The target was a Mycobacteriaceae protein annotated as an aminoglycoside phosphotransferase, possibly a single domain of it. Its site was a largely helical surface, acidic at one end and rich in arginine and tyrosine at the other, with small residues in between.

Target sequence: MSTTQRISIDDDVAVLTEQLRALRELGRRAQVDDEDIYDLSIRWGTALAGRLRRLVYYHDRGLLGEDAERRFAAVCEELRGVTELVERFGLARPQLPI

Starting minibinder, 94 residues: MRRREEILRIVLKWLERRVFPILGRFLGKFLEVIFRGEKSKPSPKDIKGFIATLFDVYDNARIYDDEALAKEAARAAFNVLFQAHAKYEERRRR

Predicted starting complex, target first:
């Protein structure tokens, strides 16, 4: 019996929000070395691979409630808002619905 | 050190149950990429990146109730590691 009995997105949103904060912080630095980009690439990419992937999965199946859908949409908007930074640092591109 | 090693063993044991075929394949490819054909030792940064990826894969596997989805997330996470390493090496060569 494999079921998703709980659809809480609090932790997923928190992880993604932290990576957005870290990306913006990196974008504001006058000095960015390759190790900083490498470290963020790992955390950014794995957050997309696991957490964003999970949110999209629930969204596609209509398993998010109204409030969770609003919060997911807000995260997607933030992810779209950092496209230039994602390209600048060569990070994994978010795979977003719409 | 010793505590990090113990935690790593726990994470690897858990991952072995859920994602073993994927883990073994990507571990082997990761070591080949990092060693560049066994010509140099892996740097501490390369080891740190692999371990961080293992912990993220473990965290993701815990929240997925479906084994197939957990395996796909693990595959994606290791692909992220490979791409990050490749881009790091490209930047260093410029």

All structures and outcomes were computed, and none was measured in a laboratory. The binder began with its second and third helices against the site, reaching from target D34 to Y57. Each mutant was built on the baseline, the best design up to that point, and its swaps were dropped unless it improved on that design.

As a result of P42L+K45R+Y64I+D65P, predicted affinity increased. In the binder's loop, D65 had lacked a steady partner, whereas P65 lay against target Y57 and Y58, and the neighbouring binder D66 now met Y57 too. Proline rings pair well with aromatic faces, which may have outweighed the loss of binder Y64's hydrogen bond to the target G50 backbone. Binder R45 preserved the lysine's salt bridge to target D39, and L42 made no lasting contact. This mutant became the baseline.

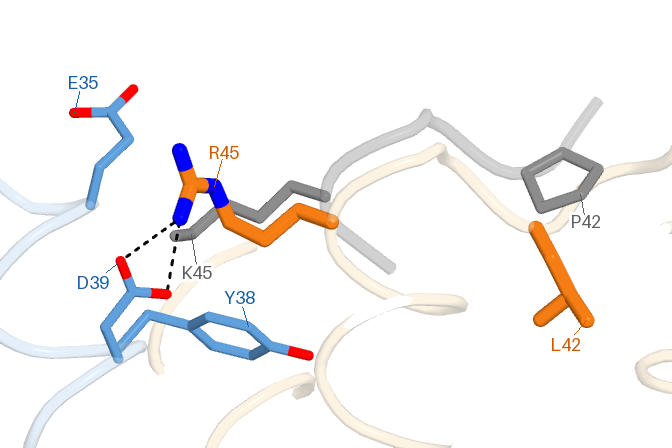
K45R and P42L with target E35, Y38 and D39, showing old side chains in gray, new ones in orange and the target's in blue. Each close-up shows one of several predicted models, with close polar atoms joined by dashes; only those that persist from model to model count as bonds in the text.

Were the binder to take on N60R+I63T+R91D, the predicted result would be a large loss of binding. Binder N60 had rested on target G50, I63 on R51 and R54, and R91 on D34 and I37. The mutant could not be placed reliably. Repulsion was a plausible cause, since an arginine arrived near target arginines and an aspartate near a target aspartate.

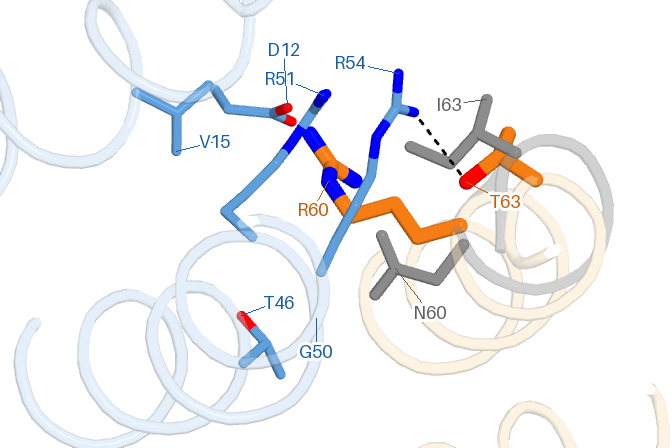
N60R and I63T with target G50, R51 and R54.

Here P65L+A73Y+A76V+A77L sharply lowered modelled binding. The binder's three alanines had lightly brushed the surface around target A49. No dependable complex emerged, perhaps because larger side chains held the helices apart, although the proline that met the target's tyrosines was also gone.

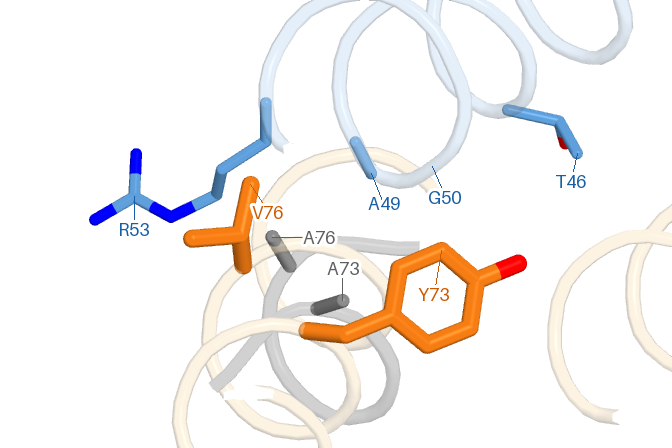
A73Y and A76V with target T46, A49, G50 and R53.

With D46M+A73L+A76Y+Y88N, computed affinity fell steeply. Binder Y88 had covered target D34, E35 and Y38 and hydrogen-bonded to E35, a reach that asparagine could hardly match. Bulk was also added opposite target A49 again. With the mutant's placement uncertain, either change could have been responsible.

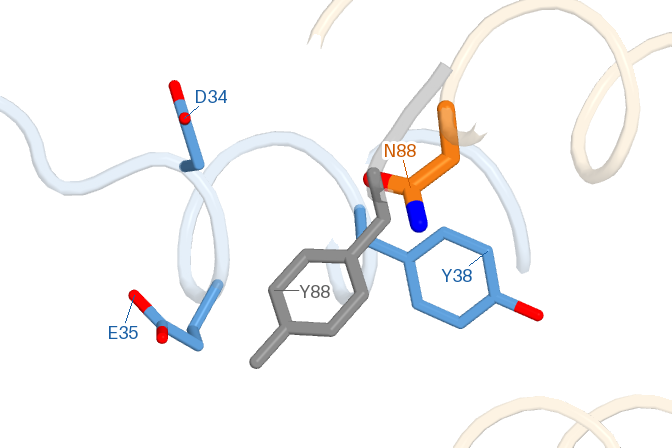
Y88N with target D34, E35 and Y38.

Taking on F30R+D46Q+R62A+A76T brought essentially no change in predicted binding. Binder T76 turned the alanine's glancing contacts into packing against target A49 and a hydrogen bond to R53, while binder Q46 and H85 engaged target Y38. Binder R91 lost target I37, and positions 30 and 62 remained without steady partners. The added contacts gave no net benefit, so the baseline stood.

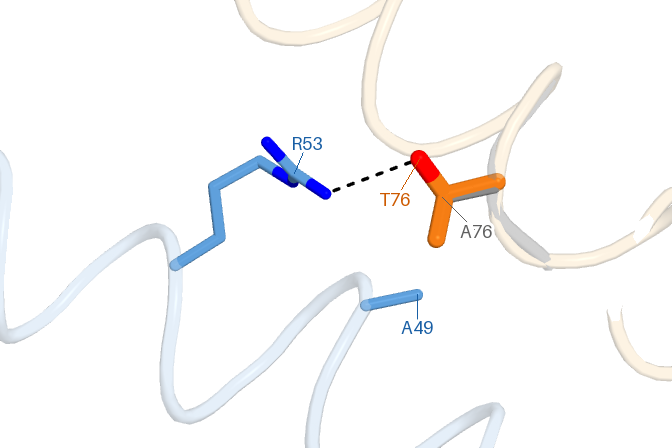
A76T with target A49 and R53.

Here R45S+K48Y+A77E greatly lowered expected binding. Binder R45 and K48 had both formed salt bridges with target D39, and neither replacement held any contact. Binder E77 pressed against target T46 and A49, while binder D56 lost its hold on T46. Removing two positive charges from the acidic end could have been costly, as could confining a carboxylate between the helices.

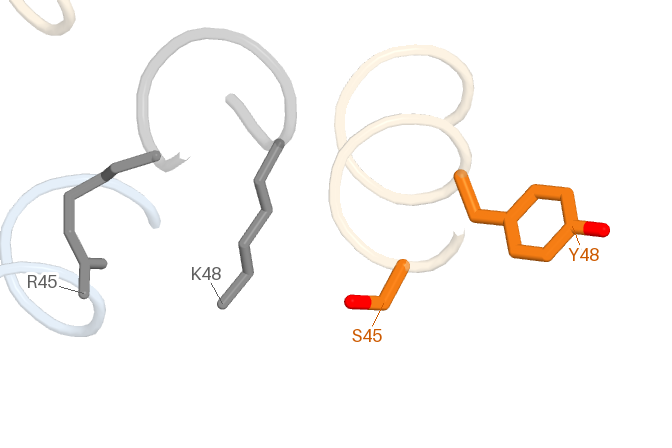
R45S and K48Y, with the old binder laid onto the new pose and no target residue near enough to draw.

As a result of I63Q+I64V+A73E+R94E, predicted affinity decreased. Binder position 63 traded packing against target R51 and R54 for a hydrogen bond to R54, and V64 lost the isoleucine's faint contacts. Binder E73 leaned on target R53 without forming a salt bridge, and E94 had no steady partner. Binder P65 also parted from target Y58, suggesting that new polar contacts did not repay the lost packing.

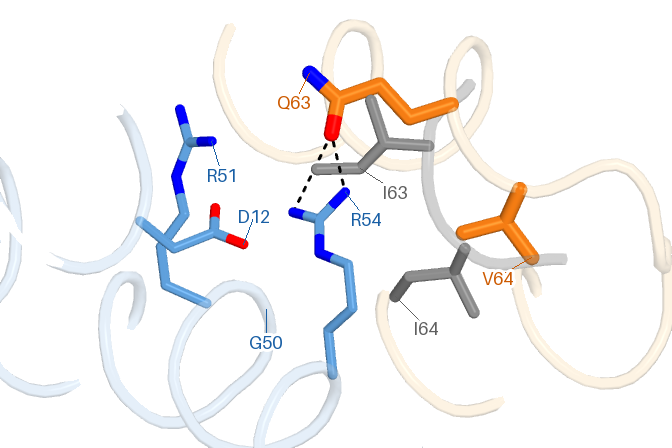
I63Q and I64V with target G50, R51 and R54.

Were the binder to adopt T53S+N60A+L69V, the result would be an improvement in modelled binding. All three side chains shrank. Binder A60 met target A49 where the asparagine had met G50, V69 retained target R53 and Y57, and S53 only grazed target I42. Binder I63 and I64 gained target G50 and R53 respectively, as though the trimmed surface sat closer. The gain came despite losing the salt bridge from binder R45 to target D39 and the hydrogen bond from binder D56 to target T46. These swaps entered the baseline.

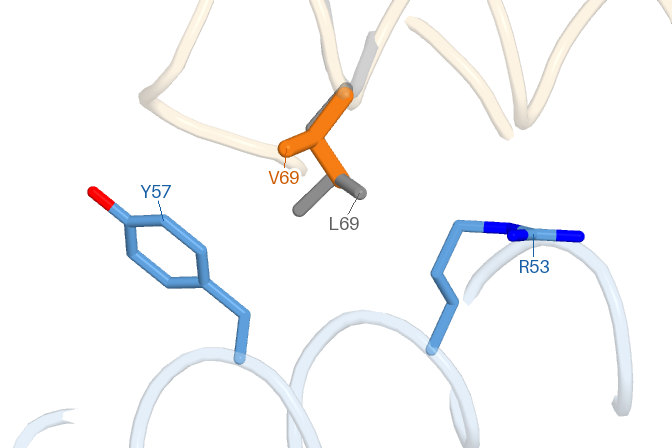
L69V with target R53 and Y57.

Here I63Y+I64A+E72W lowered predicted binding severely. The binder's two isoleucines had together covered target G50, R51, R53 and R54, while E72 had only skimmed R53. No trustworthy arrangement was found. Two large rings may have been hard to accommodate, and alanine offered little surface to the hydrocarbon stems of the target's arginines.

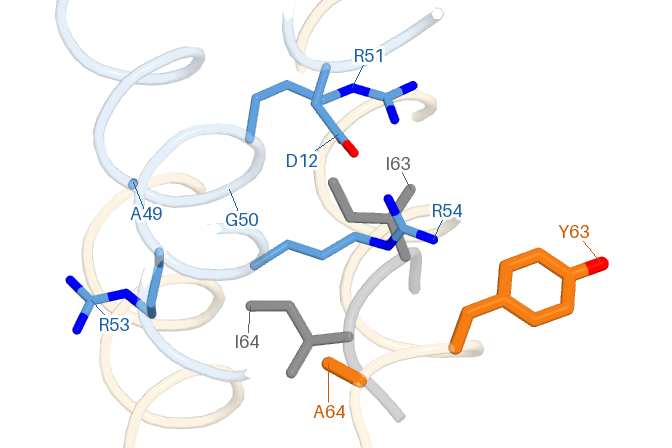
I63Y and I64A laid onto the earlier design's pose, with target G50, R51, R53 and R54.

Following F30R+I63T+L81V, computed affinity rose. Binder T63 covered less than the isoleucine had, but it lay against target R54, hydrogen-bonded to it, and made a backbone hydrogen bond to target Y58. Binder D56 gained a salt bridge to target R51, and binder V57 and A60 settled on target T46 and G50. Binder V81 eased away from target I42, and R30 had no steady contact. A better-seated second helix was a possible explanation, and the earlier setback involving I63T probably reflected its companions or its background. All three swaps were carried forward.

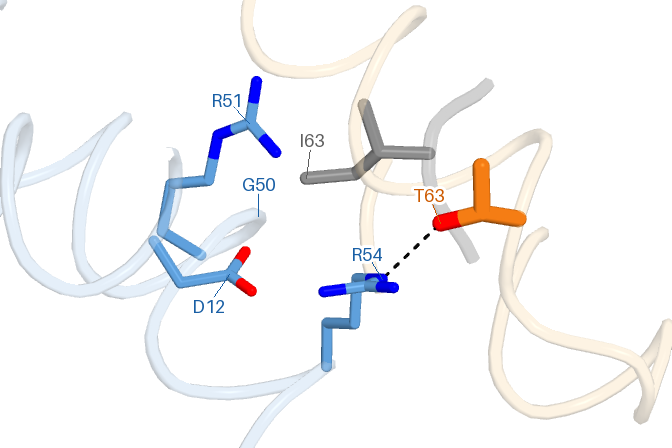
I63T with target G50, R51 and R54.

Adopting I22E+L54F+Q83D led to a predicted loss of binding. None of these binder positions held the target before or after, and binder L42 even gained contact with target Y38. The contacts did not explain the decline.

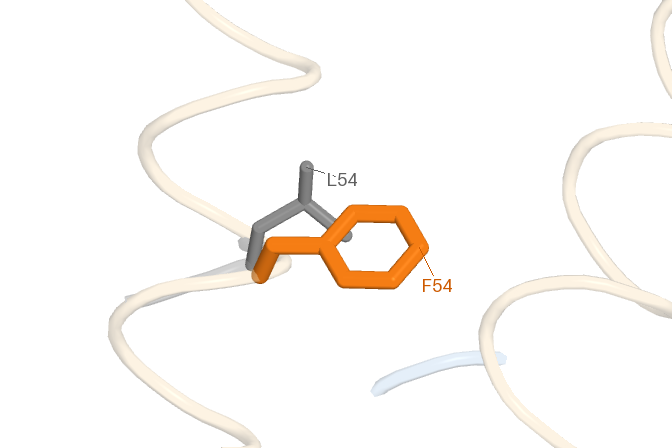
L54F, with no target residue close enough to be shown.

Here L42M+P65D+A73S weakened modelled binding. Binder D65 only brushed target Y57, where proline had engaged both Y57 and Y58, consistent with a preference for a nonpolar ring there. Binder S73 gained a hydrogen bond to the target A49 backbone and M42 grazed target E35, but binder T63 lost its packing against target R54. Binder D59 paired with target R51 while approaching the like charge of target D11.

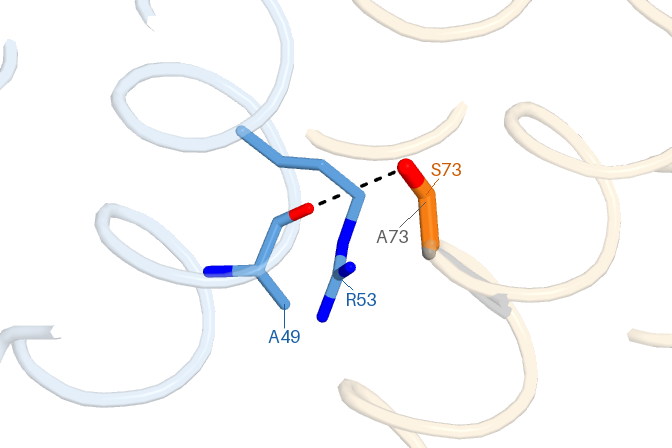
A73S with target A49 and R53.

As a result of L42F+P65R+R91Y, expected affinity decreased. Binder R65 made only glancing contacts, including those with the two target tyrosines, and Y91 kept target D34 but lost I37. Binder F42 gained packing against target Y38 and a backbone hydrogen bond to E35, apparently too little to compensate.

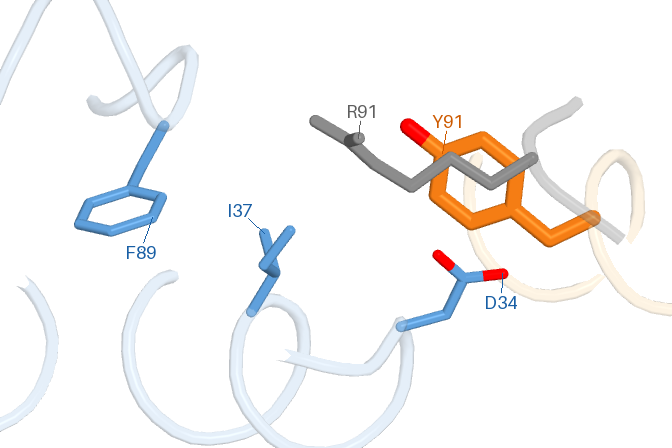
R91Y with target D34, I37 and F89.

Were the binder to take on L42M+V69K+R92N, a large loss of binding would be predicted. Binder V69 had lain against target R53 and Y57, and K69 kept only Y57. Binder M42 and N92 made marginal contacts. A positive charge beside target R53 was thus the likeliest cause, though it was not tested alone.

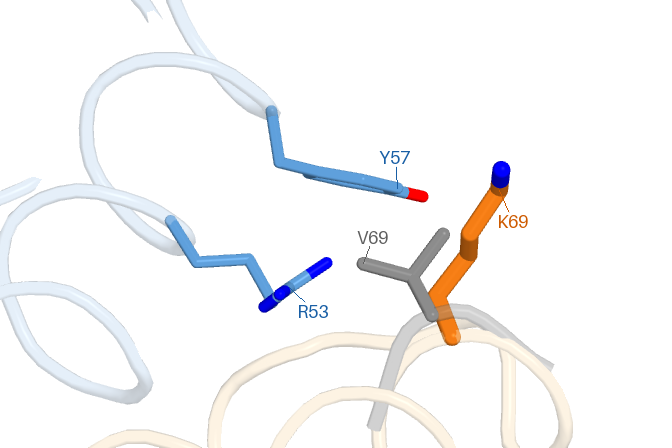
V69K with target R53 and Y57.

Here D46G+A60Y+I64V markedly lowered computed binding. Binder Y60 still met target G50 and exchanged R51 for R54, but binder V64 and P65 both lost target Y57, V69 lost target R53, and V57 lost target T46. So widespread a loss suggested that the tyrosine acted as a wedge. Any relief from removing binder D46, which had sat near the like charges of target E35 and D39, was insufficient.

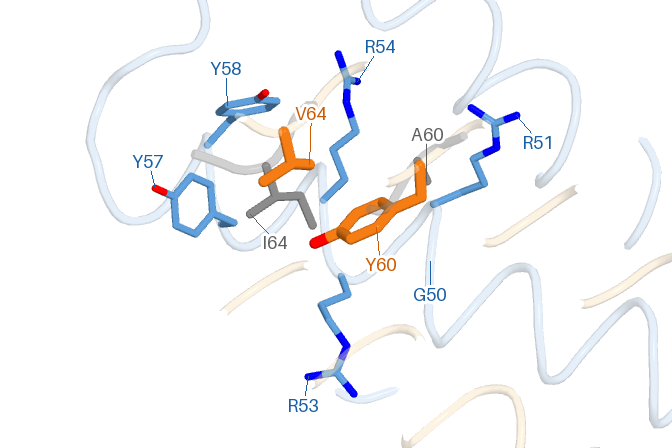
A60Y and I64V with target G50, R53, R54 and Y57.

With A60Y+T63Y+A84W, predicted affinity dropped steeply. Binder A60 had fitted against target G50 and R51, T63 had bonded to target R54 and Y58, and A84 had nestled against target Y38 and I42. The mutant had no reliable docking geometry, probably because large aromatic groups crowded these close approaches.

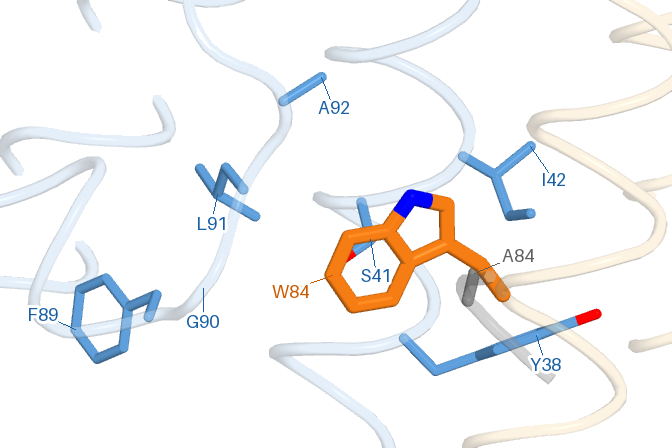
A84W with target Y38, S41, I42 and F89.

Taking on D46P+F50I+A84L resulted in weaker modelled binding. Binder L84 added target S41 to the alanine's partners, P46 met target E35 and Y38, and I50 firmed up a faint contact with target I42. However, binder K87 lost its hydrogen bond to the target G90 backbone, and binder Y88 and T63 lost packing against target D34 and R54. Local gains seemed to come at the expense of the overall fit.

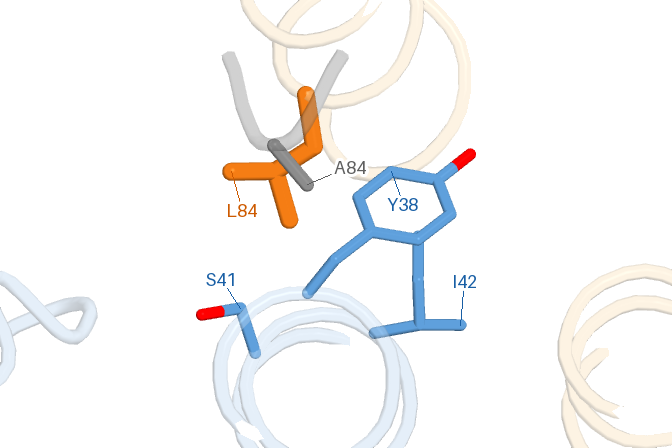
A84L with target Y38, S41 and I42.

The best design overall therefore carried F30R+P42L+K45R+T53S+N60A+I63T+Y64I+D65P+L69V+L81V. It was predicted to bind far better than the starting design, with a confidently modelled interface.

Final sequence: MRRREEILRIVLKWLERRVFPILGRFLGKRLEVIFRGEKSKLSPRDIKGFIASLFDVYDAARTIPDEAVAKEAARAAFNVVFQAHAKYEERRRR

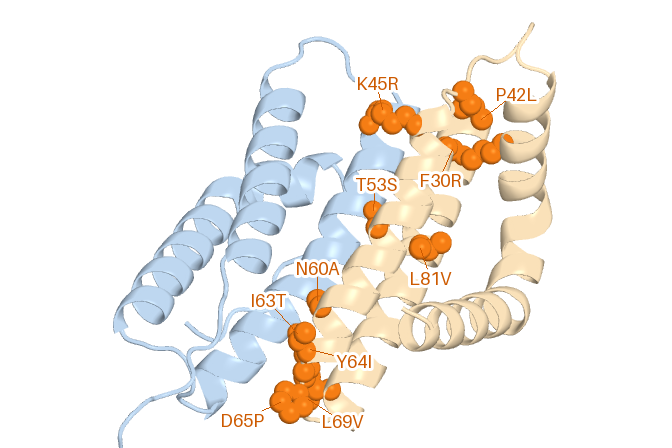
The whole final complex, with the target in pale blue, the binder in pale orange and side chains that differ from the start as orange spheres.

Because swaps always came in groups, the preferences of single positions remained inferences. At the target's basic end, the predictions favored compact binder residues: proline at 65 against target Y57 and Y58, isoleucine at 64 and valine at 69 against the arginine stems and Y57, threonine at 63 bonded to target R54, and aspartate at 56 paired with target R51. At the acidic end, they favored keeping a positive side chain at binder 45 near target D39, binder H85 and Y88 around target Y38, K87 at the target G90 backbone, and R91 against target D34 and I37.

Where the helices ran closest, the predictions favored alanine at binder 60, 73, 76, 77 and 84, with threonine tolerated at 76. They disfavored mutants that put bulk at those positions, replaced the loop proline, set lysine beside target R53 or stripped away the positive charges facing target D39.